User: The target is the IIA component of a glucose-subfamily PTS system: MNTQDNINEQNQQSVILKAVVDGDIIPIDDVEDAIFSERMIGDGYGIIPKSSIIYSPVEGMISEVAVTKHAYYIELDSGYKILIHIGENTVLLNGEGFSTQVEKGDHITVGEQLGKVDLDFLKEKGYDVTISVIFLFDKSLSLEVDVHPQTDATAMDTIACQVTYQKAEPLN

The starting design is a nanobody: QVQLVESGGGLVQAGGSLRLSCAASGFTLSDYAAAWYRQAPGKEREWVAAISSVDDRTKYADSVKGRFTISRDNAKNTVYLQMNSLKPEDTAVYYCYVYSLNDYWGQGTQVTVSA

The two are predicted to dock like this:
């Protein structure tokens, strides 16, 4: 679609992921869950939230919402997916502290609300509240992520990272 | 329906071995990253090992590296954890976990390592 500059000459695409919540943007390496920090499923950024409403950083389709509402998968037009995972081990709360009005199959736009998290409740129960925002790996995908760590980021305004990705053609 | 069923736990002497299995049904396991977690009494649940969704890269917590091996058999839709050279500190309930599904934990499988 957009072949307007040198990035598109290599079948490269890029997406800017803004902060999904007010908070402190951190490198993914600093997230405690090794699934995220060791890039076992994708690459992205972490954010230590200071506010309770989580917004979508992309336009796409909701491809999955966790039963406990702590995680969202969004499929881009490209077919690739973004995961937004709220907190660590928060599935153990059995949905307590989370709410959402979106469901699988919904279309979502940049800046639309995905859900809410009760940060004080999670902290009181001893849970790590760090949110991971991950562009998921795919066998057909080359992926580079440039994270811009920053304190006091503003939801839907502060750029958290730039993702550059390329659909695999016959590999060279 | 989606199910993850862990098995293979038991009582074993220090230095022994166990193989845990996590059988998946209702979805294709190879489409997702999988992991093993464990939780000892009175401790936080901790990550143990993971296997990547796309290229079967594996990663291990430092405490188990060299002793545990995660693997996947896509024909059987099953993830395994081979645990060798077991130590009393490996005593825990072990849980299978699959990313990109409804994140829930089954009852797990108990591993008890006696001195």
């Amino acid at each position: 679609m957009n072949t307007q500059d040198n990035i598109n000459e290599q079948n490269q695409q890029s997406v800017i992921l803004k902060a999904v919540v007010d908070g402190d943007i951190i490198p993914i390496d600093d997230v405690e869950d090794a699934i995220f920090s060791e890039r076992m499923i994708g690459d992205g950024y972490g954010i230590i939230p200071k506010s309770s409403i989580i917004y979508s950083p992309v336009e796409g389709m909701i491809s999955e919402v966790a039963v406990t509402k702590h995680a969202y998968y969004i499929e881009l037009d490209s077919g690739y997916k973004i995961l937004i995972h709220i907190g660590e081990n928060t599935v153990l709360l059995n949905g307590e502290g989370f709410s959402t009005q979106v469901e699988k199959g919904d279309h979502i736009t940049v800046g639309e609300q995905l859900g809410k998290v009760d940060l004080d409740f999670l902290k009181e129960k001893g849970y790590d509240v760090t949110i991971s925002v991950i562009f998921l790996f795919d066998k057909s995908l080359s992926l580079e992520v440039d994270v811009h760590p920053q304190t006091d980021a503003t939801a839907m305004d502060t750029i958290a990272c730039q993702v550059t990705y390329q659909k695999a053609e016959p590999l060279n | 329906q989606v199910q993850l069923v862990e098995s293979g736990g038991g009582l074993v002497q220090a230095g022994g071995s166990l193989r845990l299995s996590c059988a998946a049904s209702g979805f294709t396991l190879s489409d997702y990253a999988a992991a093993w977690y464990r939780q000892a009494p009175g401790k936080e649940r901790e990550w143990v090992a993971a296997i990547s969704s796309v290229d079967d890269r594996t990663k291990y917590a430092d405490s188990v590296k060299g002793r545990f091996t995660i693997s996947r058999d896509n024909a059987k839709n099953t993830v395994y954890l081979q645990m060798n050279s077991l130590k009393p500190e490996d005593t825990a309930v072990y849980y299978c976990y699959v990313y990109s599904l409804n994140d829930y934990w089954g009852q797990g499988t108990q591993v008890t390592v006696s001195a």

How does it sit?

Expert: Numbering each chain sequentially, the binder's CDR2 covers target residues E38 to I41 and F137 to K139. In CDR3, Y99 rests against the target's hydrophobic I35, F36 and I41, while S100 hydrogen-bonds to target Y73. Framework residues Y37, W47 and W105 also make contact. All structures and outcomes here are computed, so real binding may differ. Each candidate is compared with the parent sequence, the best design up to that point.

User: What's the likely effect of S100W with N102I?

Expert: Likely no real change. W100 only grazes target Y73, losing serine's hydrogen bond, and position 102 shifts from target V67 to A71. The added hydrophobic bulk seems to buy nothing overall, so the parent sequence stays.

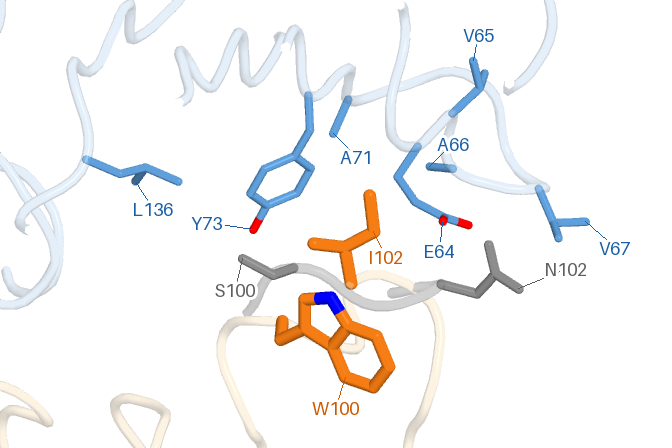
S100W and N102I near target V67, A71 and Y73, with old side chains gray, new ones orange and target residues blue. In every panel, a dashed line is a polar contact in that particular model; a bond that most other predictions lack is treated as absent in the text.

User: With V54L and D103S, would the complex be more or less stable?

Expert: About equally stable, by prediction. L54 keeps target F137 and K139 but loses D138. S103 lets go of target V91, which binder Y97 picks up, perhaps compensating. Neither mutation is kept.

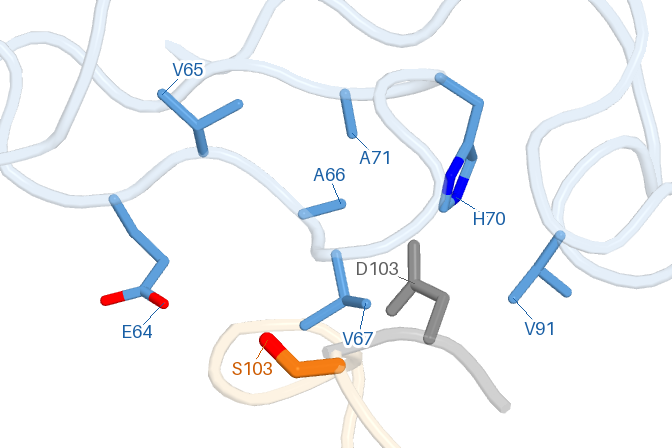
D103S, with target H70, A71 and V91.

User: Could A50Y with S100Q cost the binder some grip?

Expert: Yes, the predicted grip loosens, and the pair is dropped. A50 lay against target M40 and S100 bonded to Y73, but this candidate has no reliable placement. Tyrosine may crowd M40, though either mutation could be responsible.

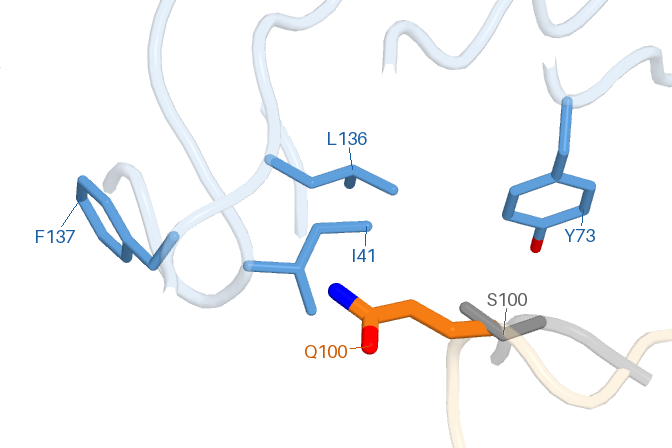
S100Q, with target I41, Y73, L136 and F137.

User: Should N102Y go into affinity maturation?

Expert: It's optional; predicted binding seems unaffected. Asparagine touched target V67, whereas tyrosine finds no lasting partner, suggesting that this contact matters little. The parent sequence is unchanged.

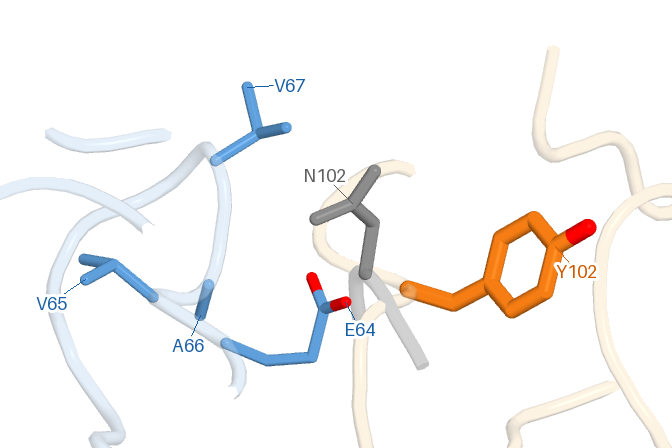
N102Y, with target E64 through V67.

User: What is S52M likely to do?

Expert: It likely weakens binding and is left out. Serine just brushed target M40. With methionine the complex cannot be modelled with confidence, so there are no contacts to explain the loss.

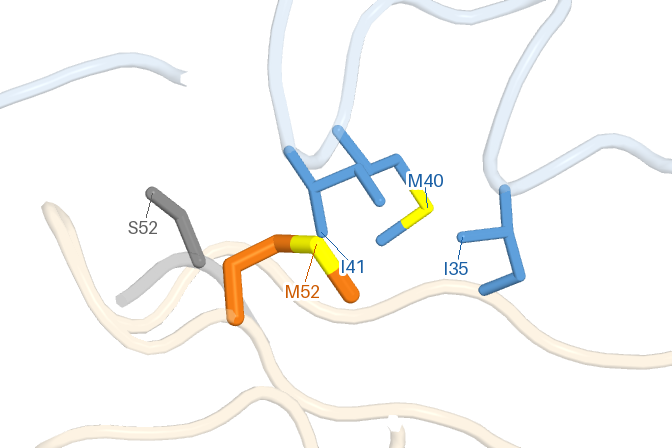
S52M, with target I35, M40 and I41.

User: How stable would the complex be with S52W and S53M?

Expert: About as stable as before, in the model. Both serines skimmed target M40. W52 now lies against M40, I41 and L136, so a large residue can fit here. However, M53 finds no consistent contact and binder V54 loses target F137. Neither mutation is adopted.

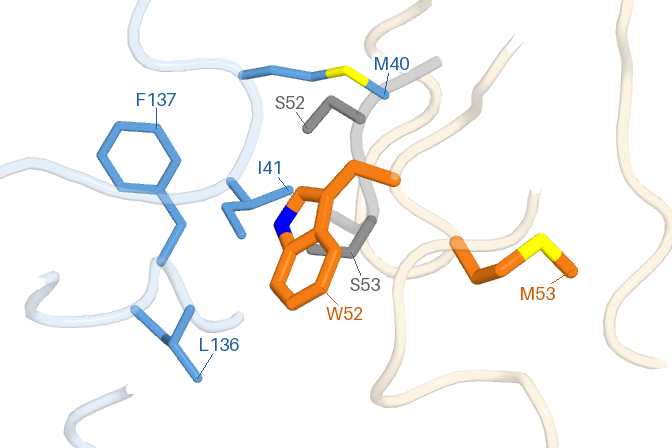
S52W and S53M, with target M40, I41, L136 and F137.

User: Could Y99F loosen the binder's hold?

Expert: No, the predicted hold tightens. Phenylalanine keeps tyrosine's contacts with target I35, F36 and I41 and also reaches L83 and H85. Burying a hydroxyl without a good partner is costly, so removing it plausibly lets the ring settle into this largely hydrophobic patch. Nearby, binder Y97 gains target I35, and L101 gains E64 and Y73. Y99F joins the parent sequence.

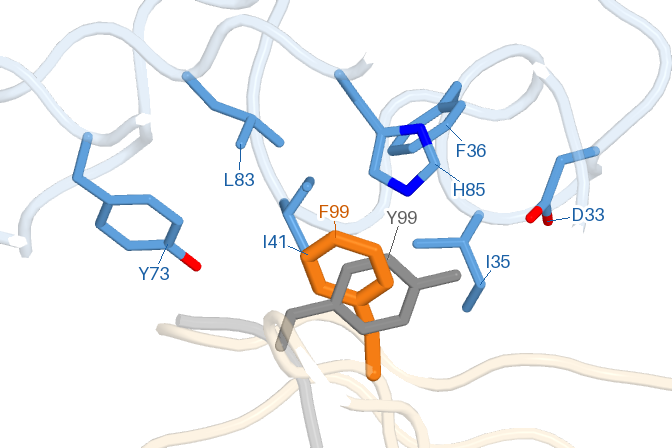
Y99F, with target I35, F36, I41, L83 and H85.

User: Does D103E belong in a maturation round?

Expert: Yes; it seems to boost predicted binding. In the current parent sequence, aspartate hardly reaches target V91. Glutamate rests against it and hydrogen-bonds to target H85. The charge is the same, so the extra methylene's reach probably explains the gain. D103E is carried forward.

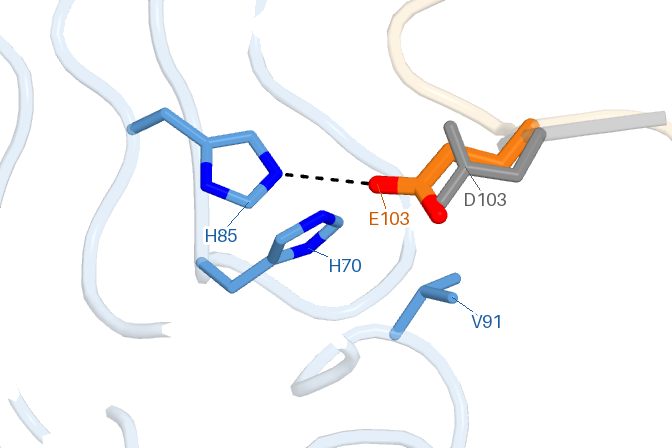
D103E, with target H70, H85 and V91.

User: What should I expect from R57G with L101F?

Expert: Likely a loss in binding. Glycine gives up arginine's hydrogen bonds to the target backbone at E38 and R39, and binder S53 loses its bond to M40. F101 keeps target E64 and Y73 but loses leucine's contacts with A66 and A71. Either mutation could be the cause, and both are dropped.

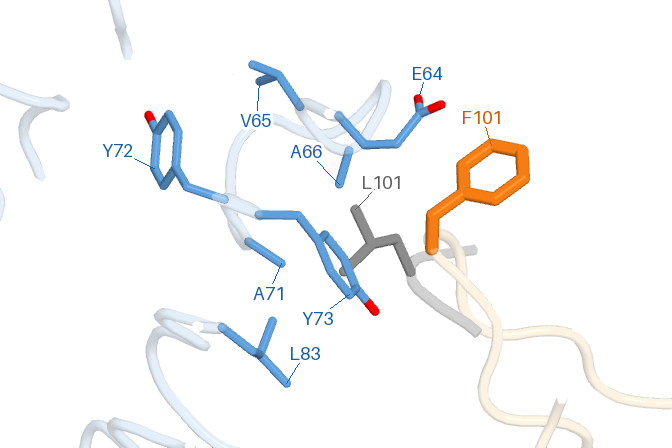
L101F, with target E64, A66, A71 and Y73.

User: Would N102G make the complex more or less stable?

Expert: Much less stable, as predicted, so it is discarded. Asparagine only brushed target V67 and V91, and glycine grazes Y73. But binder L101 loses target A66 and A71, and W47 loses E38. Since isoleucine and tyrosine were tolerated earlier, glycine's flexibility may be unsettling the loop.

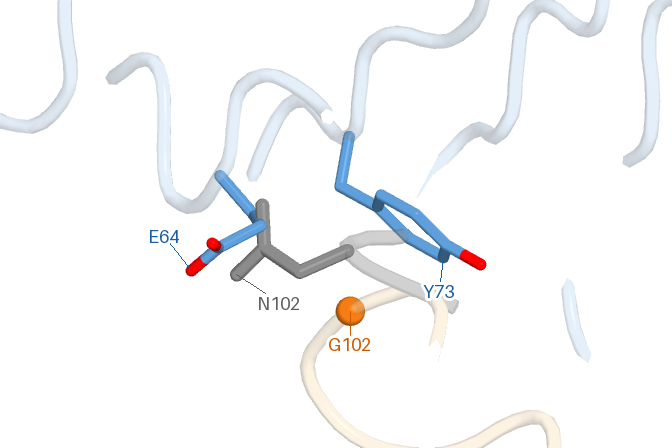
N102G near target E64 and Y73, with the old binder laid onto the new pose.

User: Could S52L with L101Y cost any grip?

Expert: Yes, the computed grip weakens. L52 keeps target M40 and adds F137, but binder S53 and R57 lose hydrogen bonds to the target backbone at M40 and E38. Y101 bonds to target K81 yet, like phenylalanine, loses A66 and A71. Leucine may fit those small residues better than a ring, though neither substitution appears alone. The parent sequence stands.

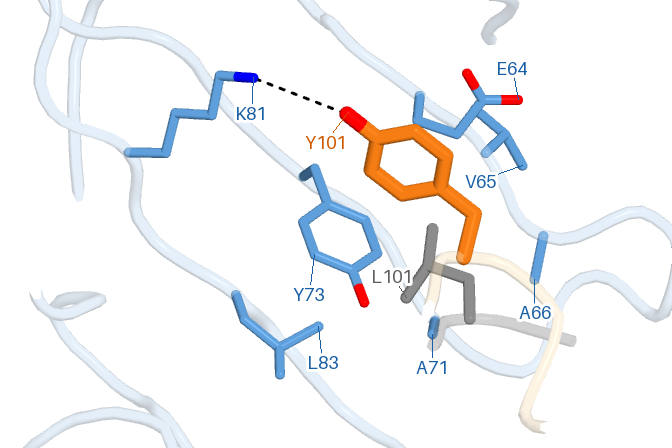
L101Y, with target E64, A66, A71, Y73 and K81.

User: Should K59H with Y97F go into maturation?

Expert: No; the pair seems to undermine predicted binding. Lysine lay along target E38 and M40, while histidine bonds to E38 but leaves M40. F97 touches target I35 as tyrosine did. Elsewhere, binder W47 loses target E38, and L101 loses A66 and A71.

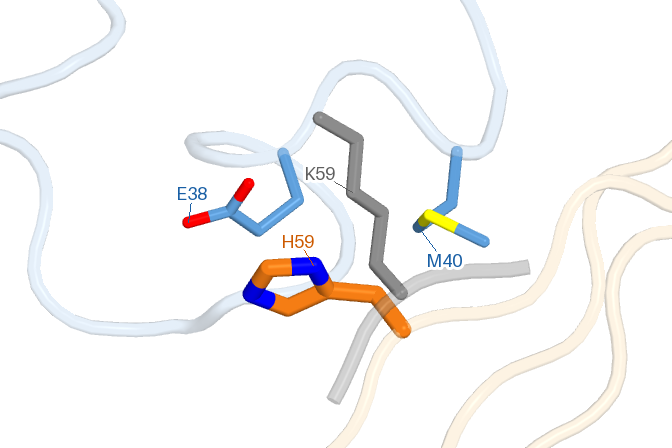
K59H in the candidate with Y97F, beside target E38 and M40.

User: What's the likely effect of K59H alone?

Expert: Likely a large loss in binding, so K59 stays. Histidine still touches target E38 and M40, but binder A33 loses M40, W47 loses E38 and Y97 loses I35. A long, positive lysine probably suits acidic E38 better than a shorter, mostly neutral ring. The contacts don't explain why the loss was milder with Y97F.

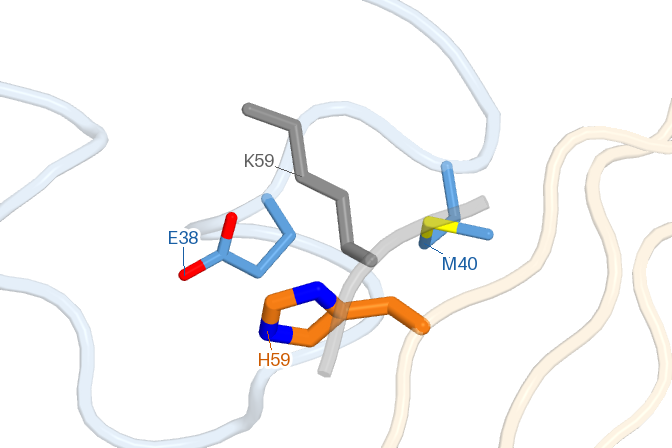
K59H alone, beside target E38 and M40.

User: Would T58K change the complex's stability?

Expert: It is predicted to be about equally stable. Neither threonine nor lysine makes lasting contact with the target, so the added charge apparently has nothing to pair with. T58 remains.

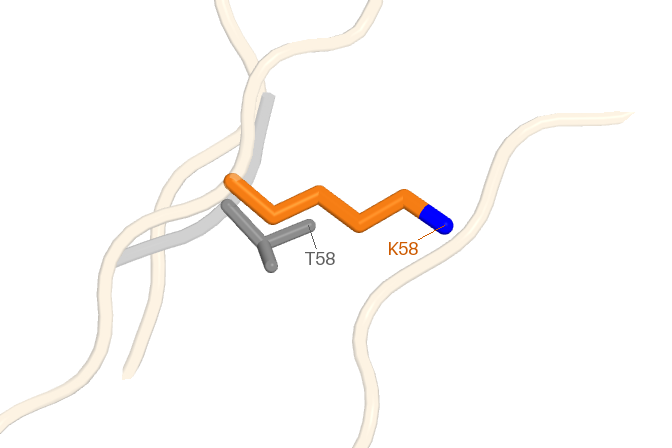
T58K, with no target residue close enough to be drawn.

User: Could S52A with S100R weaken the grip?

Expert: No, the predicted grip tightens, and both join the parent sequence. A52 touches target M40 as serine did. S100 had no stable contact in the parent sequence, whereas R100 forms a salt bridge with target E64 and a backbone hydrogen bond to Y73. Binder Y97 also gains a bond to target D33. The charge pairing is a plausible cause, but the mutations' contributions can't be separated.

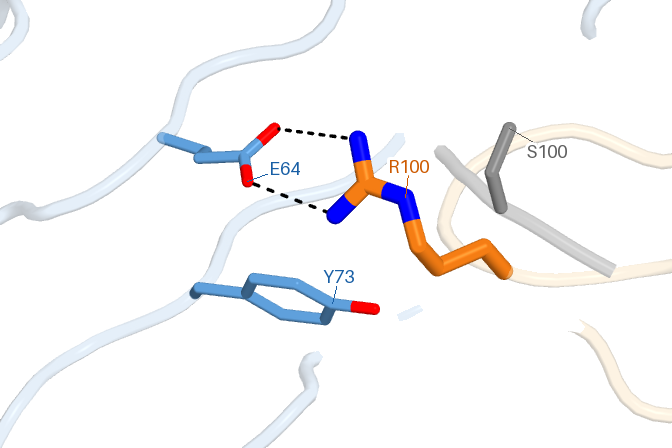
S100R, with target E64 and Y73.

User: Which design comes out best overall?

Expert: The one carrying S52A, Y99F, S100R and D103E: QVQLVESGGGLVQAGGSLRLSCAASGFTLSDYAAAWYRQAPGKEREWVAAIASVDDRTKYADSVKGRFTISRDNAKNTVYLQMNSLKPEDTAVYYCYVFRLNEYWGQGTQVTVSA

It is predicted to bind far better than the starting design, and its interface is modelled with confidence.

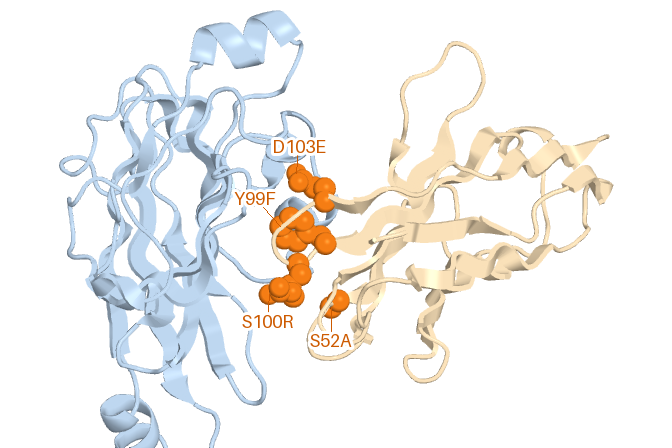
The final complex, target pale blue and binder pale orange, with side chains that differ from the start as orange spheres.

User: What does this target want from a binder?

Expert: In CDR3, the predictions favor phenylalanine at 99, a ring without a hydroxyl, against target I35, F36, I41 and L83. They favor glutamate at 103, long enough to reach target H85, although it ends up near the like-charged target D33. Arginine at 100, pairing with target E64, is favored together with alanine at 52. Leucine at 101 appears to suit target A66, A71 and Y73.

In CDR2, they favor keeping lysine at 59 for target E38, along with S53 and R57, which bond to the target backbone at M40 and R39.

They argue most strongly against histidine at 59 and glycine at 102, and also against methionine at 52. Tyrosine at 50, glycine at 57, glutamine at 100 and rings at 101 are suspect, but appear only in combinations. Extra bulk or charge without a suitable partner brings no predicted gain.